Nanobody design against a Cytobacillus transglycosylase

The starting design was a 112-residue nanobody (VHH), modelled against a transglycosylase from Cytobacillus, possibly a single domain of the enzyme. Its CDR2 lay along a target helix, while CDR1, CDR3 and the N-terminus reached neighbouring strands and loops. All structures and binding effects here were computed, and would need experiments to confirm them.

Target sequence: MAFNFVVCKGCKGKFRNKNTHKPFVGYYNREPVYKHFYSCPSCNYEHVIRLYHPTTNKWYDEVMCLDLSLCMHQYNIVEYQKTLIDYEIAIEELNKANNKIKRKLGLE

Starting nanobody: EVQLVESGGGLVQAGGSLRLSCVASGITVSNEALAWYRQPPGNERDWVATIVGDRTFYADSVKGRFTVSRDNAKNTLYLQMNSLEPEDTATYYCWDDYLKIWGQGTLVTVSS

The predicted pose of the binder on its target:
């Protein structure tokens, strides 16, 4: 049996992240934003998985694709280094997109 | 509760085909990075294929034989396995890379 346990950032307790919530939390650039998270059952700390919005969705997918490409190039130093540059750019762009939405909507 | 439930495994002759299914609940498959992994008996879990948005990625050992896809209306991830070989014998697992959650697996046995 596979166990899907996480450690709470708030209280350090272990629990299963089975019940997630994805409420609408506002608009950004006229598109809805949803916050996907689960809560610690002991201390109610919210563990945000991701924000869903066209701008963040694009970069979550790009980061994942570049991460896979890094793994596939792990024995080709030239391709690995090229992909790593793109990966670091994509991470920065994802952080920018998340932060713009968080600031506009008062999240975090 | 988030669940990934695999099905479609079984015994098949070499050269044959199977289609595995992974039915998701508590998530929307089109918003996730979903993958298939396999664990041969007595061995470590190996990556097989991943789908992210419209892009697909395959391990070299399955390229051209396996196809990963999804049906958003059924909230289901698929793995079409063709030209099966005895070396494809394994328990196949569905994986959500954003949530870090495994399914329980479905056994595929490929006989000579």
């Amino acid at each position: 049996m596979a166990f899907n346990f996480v450690v709470c950032k708030g209280c350090k307790g272990k629990f299963r992240n089975k019940n997630t919530h994805k409420p609408f939390v506002g608009y950004y650039n006229r598109e809805p934003v949803y916050k996907h998270f689960y809560s610690c059952p002991s201390c109610n700390y919210e563990h945000v998985i991701r924000l869903y919005h066209p701008t963040t969705n694009k970069w979550y997918d790009e980061v994942m694709c570049l991460d896979l490409s890094l793994c596939m190039h792990q024995y080709n130093i030239v391709e690995y280094q090229k992909t790593l540059i793109d990966y670091e750019i994509a991470i920065e762009e994802l952080n920018k997109a998340n932060n713009k939405i968080k600031r506009k909507l008062g999240l975090e | 509760e988030v669940q990934l439930v695999e099905s479609g495994g079984g015994l098949v002759q070499a050269g044959g085909s199977l289609r595995l299914s992974c039915v998701a609940s508590g998530i929307t498959v089109s918003n996730e990075a979903l993958a298939w992994y396999r664990q041969p008996p007595g061995n470590e879990r190996d990556w097989v294929a991943t789908i992210v948005g419209d892009r697909t990625f395959y391990a070299d050992s399955v390229k051209g034989r396996f196809t990963v896809s999804r049906d958003n209306a059924k909230n289901t991830l698929y793995l079409q396995m063709n030209s099966l070989e005895p070396e494809d014998t394994a328990t196949y697992y569905c994986w959500d890379d954003y949530l870090k959650i495994w399914g329980q697996g479905t056994l595929v046995t490929v006989s000579s």

Residues are numbered sequentially along each chain, without an antibody numbering scheme. The binder's Ala33, Trp47, Thr50, Val52 and Phe57 covered a hydrophobic stretch of the target helix formed by Met64, Cys65, Leu68 and Met72, and its Arg55 made a salt bridge with target Glu62. In CDR3, Asp97 and Tyr98 met the same helix, and Leu99 rested against the target's His36 and Ile49. Binder Asn31 and Glu32 contacted target Tyr52, and binder Glu1 and Val2 lay along the loop carrying target Lys18.

Each step tested one mutation in the nanobody against the reference, the best design up to that point.

Step 1. Phe57Glu, in CDR2, was predicted to bind much more weakly than the starting design. The phenyl ring had covered the target's Cys65, Leu68 and Met72, and with glutamate the complex could not be modelled reliably. A carboxylate is costly to strip of water and probably found no compensation on this nonpolar surface.

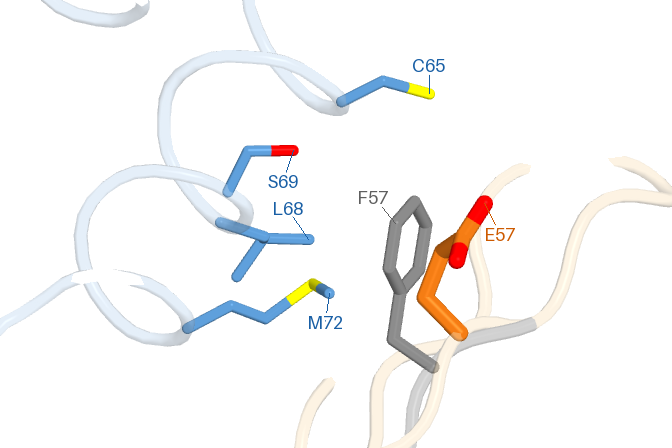
Phe57Glu beside target Cys65, Leu68, Ser69 and Met72, with the old side chain in gray, the new one in orange and target residues in blue. The close-ups each come from a single predicted structure, whose polar contacts are dashed; some don't hold up in repeat predictions, and the text doesn't count them.

Step 2. With Tyr98His in CDR3, predicted affinity decreased. Tyrosine had lain against the target's Arg50, Tyr60 and Met64, hydrogen bonding to Asp61 and the Tyr60 backbone. Histidine contacted only target Ile49 and Arg50, which suggested that the smaller ring could not reach the polar partners on the helix.

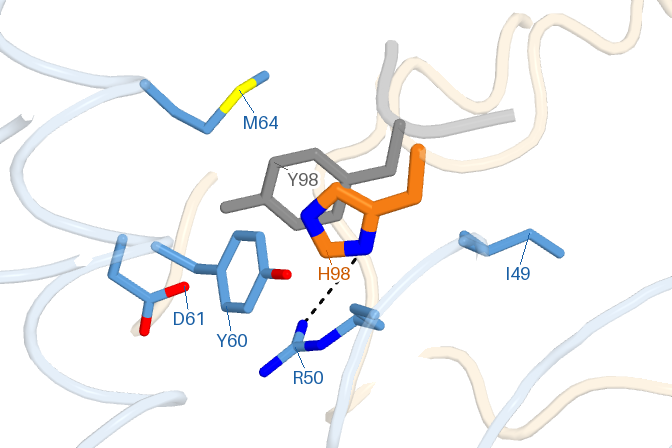
Tyr98His with target Ile49, Arg50, Tyr60, Asp61 and Met64.

Step 3. Ile101Val, at the end of CDR3, left predicted affinity about the same. Isoleucine had only grazed the target's Asn4 and Asn17, and the shorter valine made no consistent contact. So marginal a contact apparently contributed little, and Ile101 stayed.

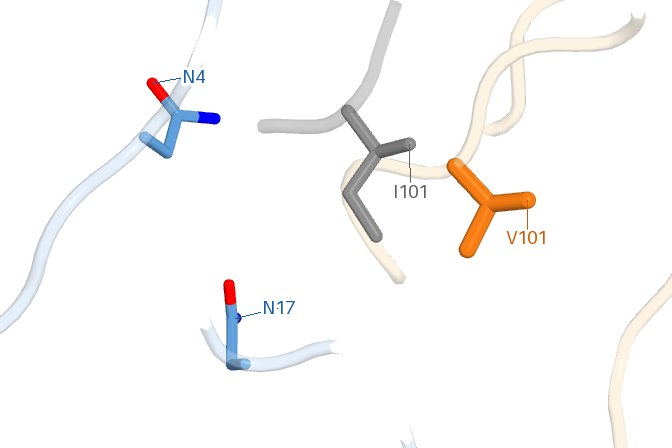
Ile101Val near target Asn4 and Asn17.

Step 4. The CDR3 mutation Leu99Gln ranked level with the reference. Leucine's contacts with target His36 and Ile49 gave way to light brushes against these residues, Thr20 and Tyr52. Elsewhere, the binder's Asn31 and Glu32 lost target Tyr52, while its Asp97 gained a hydrogen bond to target Tyr60 and its Lys100 a backbone hydrogen bond to target Asn17. Gains and losses may have cancelled, and leucine was retained.

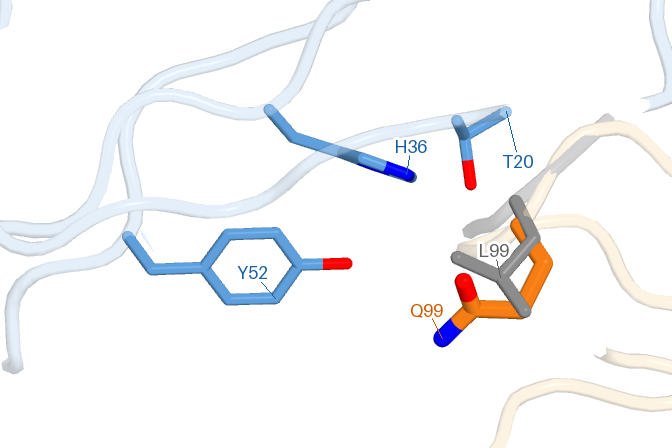
Leu99Gln with target Thr20, His36 and Tyr52, the old binder superimposed on the new pose.

Step 5. Tyr58Ile, in CDR2, made no appreciable difference to predicted binding and was not kept. Both side chains merely skimmed the target's Met72, so neither the aromatic ring nor its hydroxyl seemed to matter at this edge of the interface.

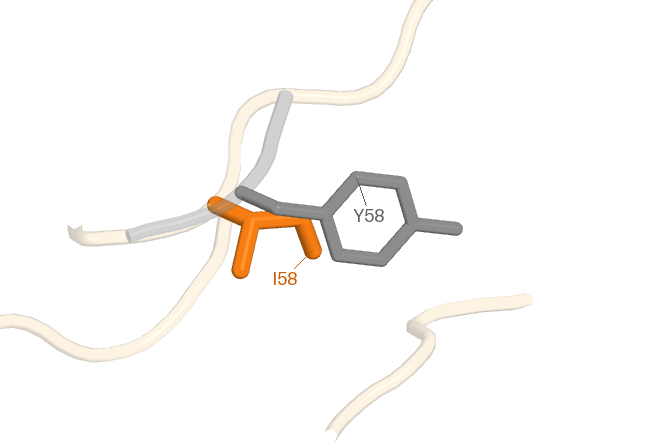
Tyr58Ile, with no target residue close enough to be drawn.

Step 6. Glu32Lys, in CDR1, was expected to be a far weaker binder. Glutamate had formed a hydrogen bond with Tyr52 on a target strand, whereas the lysine variant had no dependable binding pose. Lysine reverses the charge and cannot accept a hydrogen bond through its side chain, and either change could have been responsible.

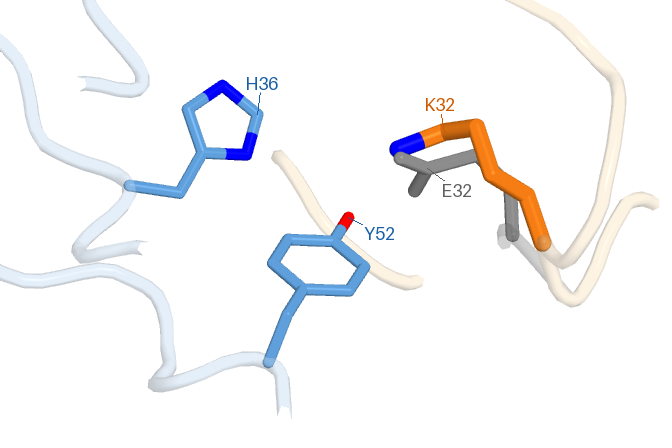
Glu32Lys with target His36 and Tyr52.

Step 7. Tyr58Trp was predicted to bind about as tightly as the reference. The larger ring still made only glancing contact with target Met72. Together with step 5, this suggested that position 58 offered little whether its side chain shrank or grew, and tyrosine remained.

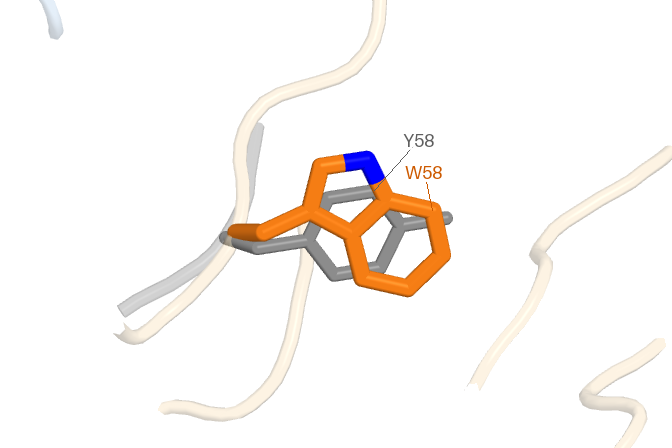
Tyr58Trp, with no target residue near enough to appear.

Step 8. Predicted affinity increased with Asp97Gly in CDR3, and this design became the reference. Aspartate had pressed against the target's Met64, which glycine hardly reached. Contacts from binder Asn31 to target Tyr52 and from binder Val52 to Met64 also disappeared, so added contact could not explain the gain. A plausible reason was the removal of a negative charge from a nonpolar spot on a helix that also carries the acidic Asp61.

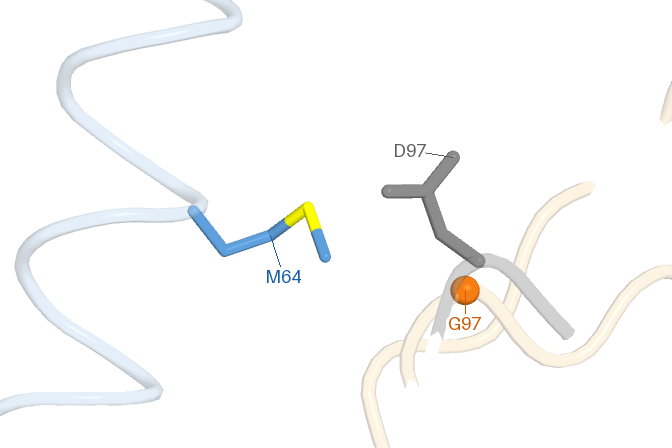
Asp97Gly beside target Met64.

Step 9. Ala33Phe, in CDR1, ranked far worse than the new reference. Like alanine, phenylalanine contacted target Met64. However, binder Val52 lost its contact with target Cys65, while binder Tyr98 picked up target Arg50. The ring was probably too large for the space and disturbed the fit of neighbouring CDR2 against the helix.

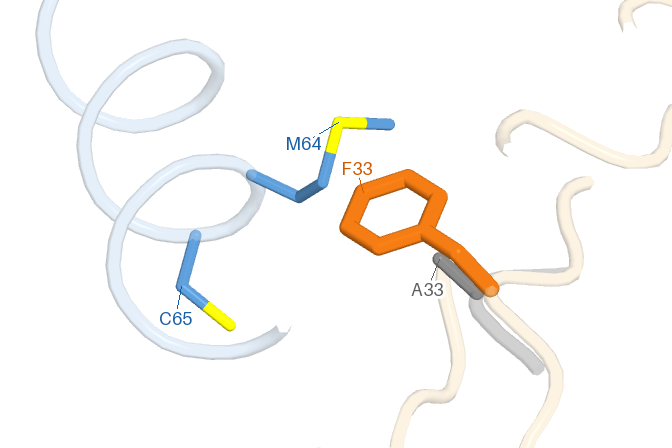
Ala33Phe with target Met64 and Cys65.

Step 10. Ala33Leu was also a much poorer predicted binder. Where alanine's methyl group had sat against target Met64, leucine left the model unable to place the nanobody with confidence. Both replacements were hydrophobic, as methionine would normally favor, so size was the likely problem.

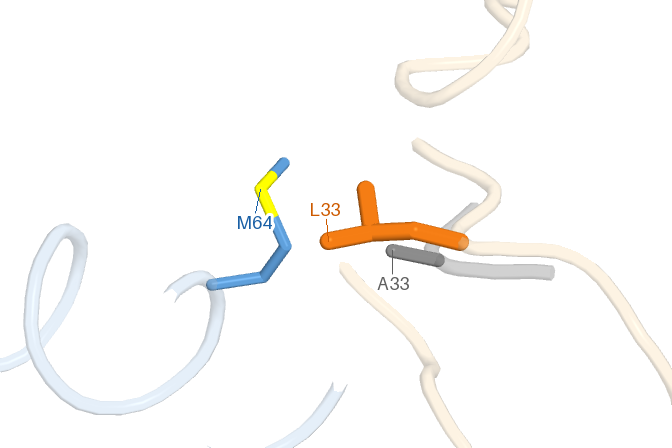
Ala33Leu beside target Met64.

Step 11. Glu32Ile sharply decreased predicted affinity. Isoleucine could not reproduce glutamate's hydrogen bond to target Tyr52, and no trustworthy pose emerged. Since this side chain is neutral, the positive charge introduced in step 6 was unlikely to be the whole explanation there.

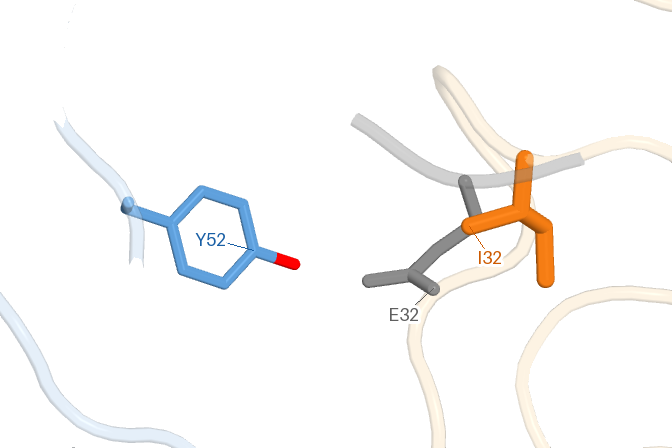
Glu32Ile beside target Tyr52.

Step 12. The Tyr98Ala variant was predicted to bind far more weakly. In the reference, tyrosine had contacted target Tyr60 and Met64 and hydrogen bonded to both their stretch of helix backbone, at Tyr60 and Asp61, and the Asp61 side chain. Alanine only brushed target Ile49, Tyr60 and Met64, and binder Leu99 lost target His36. New contacts from the N-terminus and CDR1 did not compensate. With step 2, this pointed to a need for both a large ring and its polar tip.

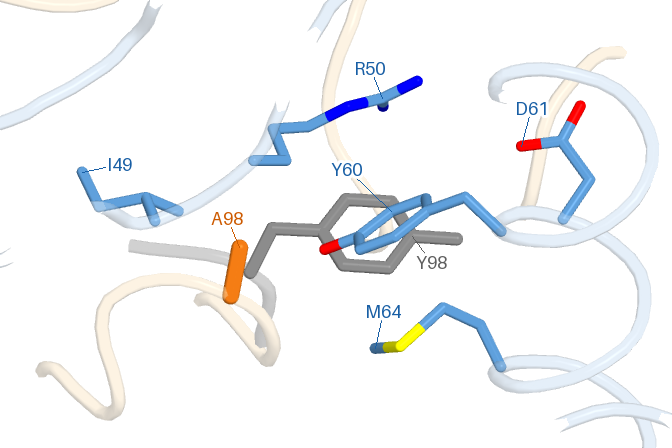
Tyr98Ala with target Ile49, Arg50, Tyr60, Asp61 and Met64.

Step 13. Glu32Leu ranked far below the reference. The hydrogen bond to target Tyr52 vanished, and leucine found no stable partner. Although binder Glu1, Ile27 and Asn31 gained contacts, Tyr98 lost its hydrogen bonds to the target helix backbone and Leu99 lost target His36. Glutamate may therefore have helped seat CDR3 as well, a role that lysine and the two aliphatic residues apparently could not fill.

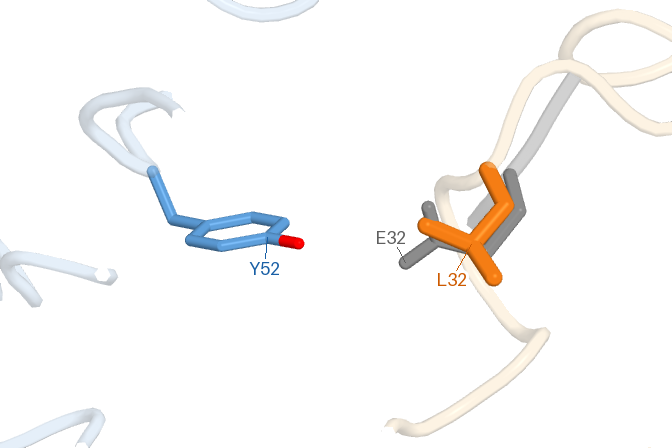
Glu32Leu beside target Tyr52.

Step 14. Leu99Ile was expected to be a stronger binder, and was carried forward with Gly97 as the reference. Leucine had been contacting only target His36. Isoleucine reached both His36 and Ile49, and backbone hydrogen bonds linked it and binder Lys100 to target Asn17. Binder Val2 also gained target Lys18, and binder Asn31 regained target Tyr52. Isoleucine branches closer to the backbone than leucine, which may have fitted the strand surface better and held CDR3 against the Asn17 loop.

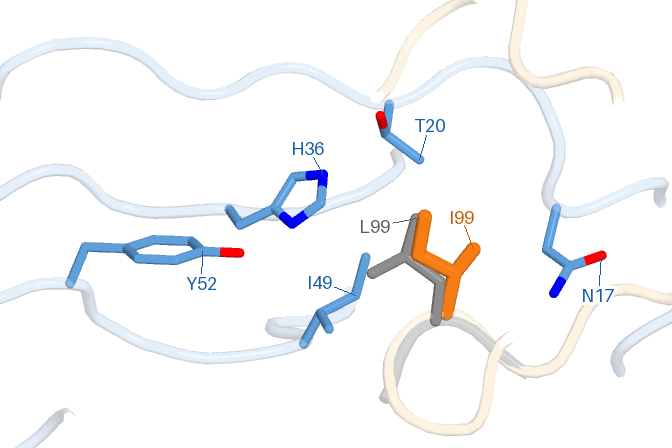
Leu99Ile with target Asn17, Thr20, His36, Ile49 and Tyr52.

Step 15. Asn31Ser, in CDR1, ranked about the same as this reference and was not adopted. Asparagine had leaned on target Tyr52, while serine came only lightly against Arg50 and Tyr52. Binder Tyr98 gained target Arg50, and binder Val2 and Trp102 lost target Lys18 and Phe3, respectively. The asparagine contact seemed dispensable.

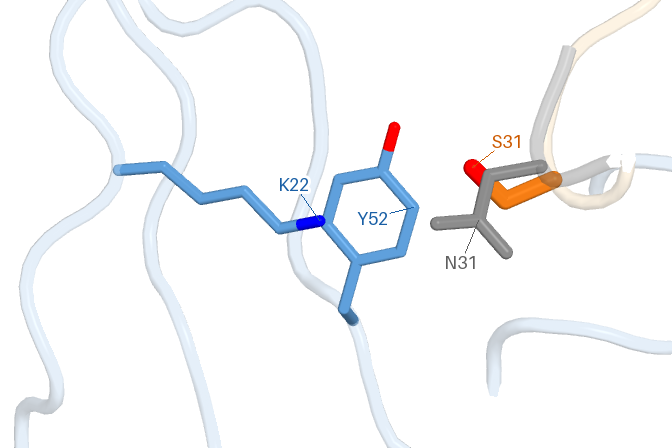
Asn31Ser with target Lys22 and Tyr52.

Step 16. Predicted affinity was essentially unchanged by Gly97Leu, so glycine stayed. Leucine restored direct contact with target Met64, but binder Ala33 lost its own contact with that residue, and Tyr98 gained target Arg50. That a bulky neutral residue did as well as glycine supported the inference that aspartate's charge, more than its size, had been the drawback.

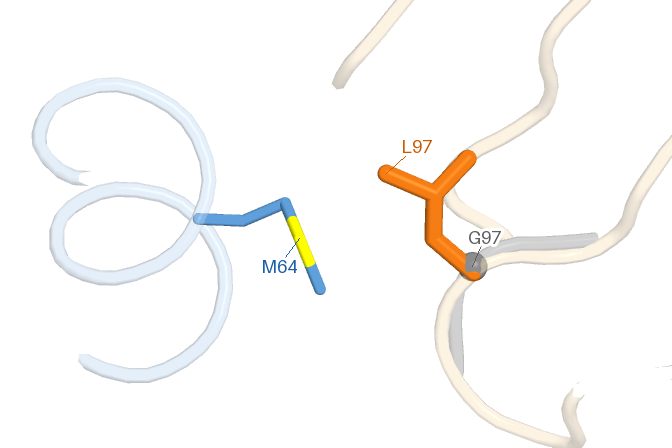
Gly97Leu beside target Met64.

Step 17. Asn31Gly was neither a better nor a poorer predicted binder, and asparagine was kept. Like serine, glycine replaced the contact with target Tyr52 by a faint approach to Arg50 and Tyr52, while binder Tyr98 gained Arg50. Position 31 thus appeared to need no side chain at all.

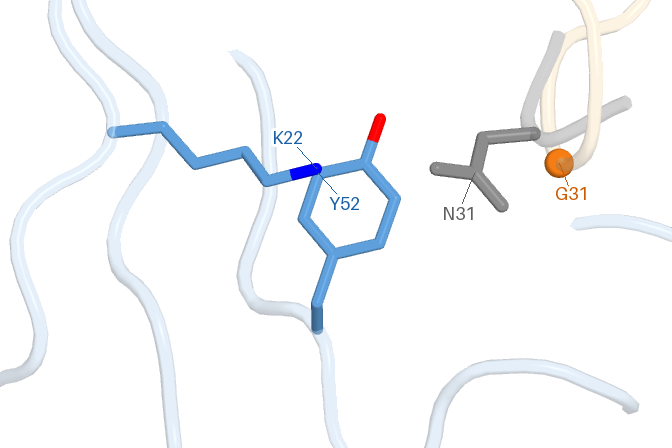
Asn31Gly with target Lys22 and Tyr52.

Step 18. Phe57Val ranked worse than the reference. Valine kept contact with target Met72 but no longer reached Cys65 or Leu68. Binder Tyr98 gained a hydrogen bond to target Arg50 but lost one to the Asp61 backbone, and binder Glu1 lost its salt bridge with target Lys18. Hydrophobicity alone was apparently insufficient, and the patch seemed to call for the breadth of a ring.

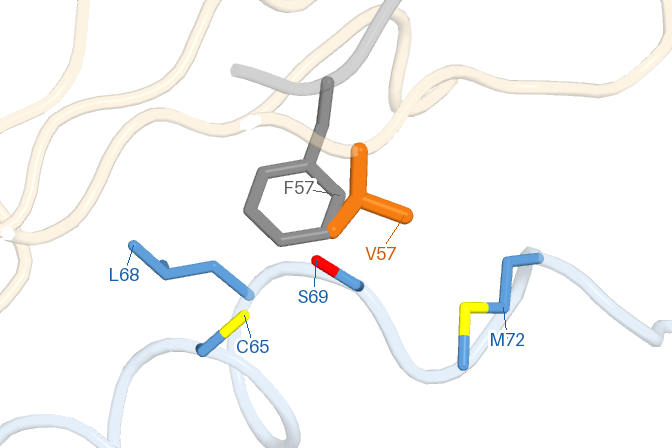
Phe57Val with target Cys65, Leu68, Ser69 and Met72.

Step 19. Ile99Glu brought a large decrease in predicted affinity. Isoleucine had rested on target His36 and Ile49 with a backbone hydrogen bond to Asn17, but the glutamate variant could not be positioned reliably. The similarly sized glutamine had been tolerated in step 4, albeit in an earlier reference, so charge was a likelier cause than polarity alone.

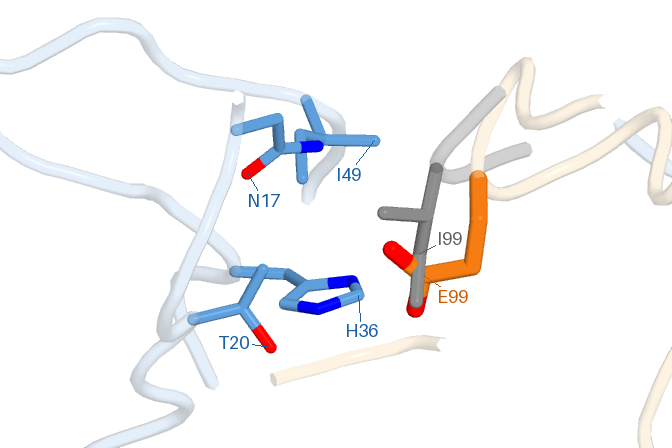
Ile99Glu with target Asn17, Thr20, His36 and Ile49.

The best design overall was the one from step 14, carrying Asp97Gly and Leu99Ile. It was predicted to bind far more tightly than the starting design, and its interface was modelled with confidence. It retained the contacts along the helix, while binder Arg45, Tyr93 and Trp102 also met target Phe3, and Ile101 lay against target Asn4 and Lys18.

Final nanobody: EVQLVESGGGLVQAGGSLRLSCVASGITVSNEALAWYRQPPGNERDWVATIVGDRTFYADSVKGRFTVSRDNAKNTLYLQMNSLEPEDTATYYCWDGYIKIWGQGTLVTVSS

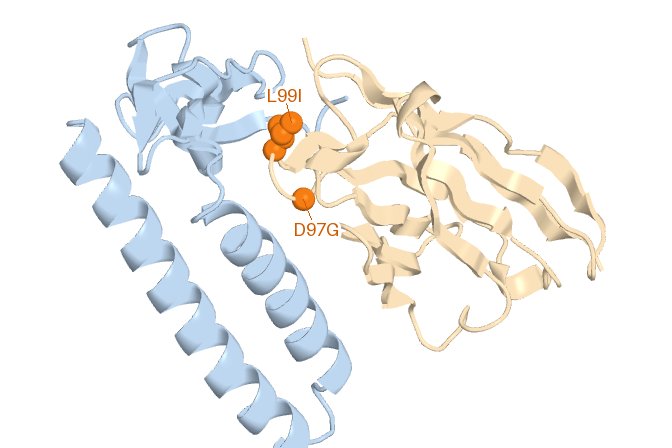
The whole final complex, with the target in pale blue, the binder in pale orange and the side chains of Asp97Gly and Leu99Ile marked as orange spheres.

Taken together, the predictions favored a binder that covered the target helix closely and extended CDR3 over the adjoining strands and loop. The target's Cys65, Leu68 and Met72 were best matched by a broad hydrophobic ring at binder position 57, and its Tyr60, Asp61 and Met64 by a tyrosine at 98, combining ring contacts with hydrogen bonds. Next to Met64, the models preferred a small residue at 33 and an uncharged one at 97, where glycine and leucine did equally well. Isoleucine at 99 best suited target His36 and Ile49. Glutamate was favored at 32 over every replacement tried, although its hydrogen bond to target Tyr52 was not among the steady contacts of the final model, leaving its exact role uncertain.

Binder positions 31, 58 and 101 tolerated the mutations tried, without predicted gain. The predictions argued against negative charge at 57, 97 or 99, bulk at 33, smaller side chains at 57 or 98, and basic or aliphatic replacements for Glu32.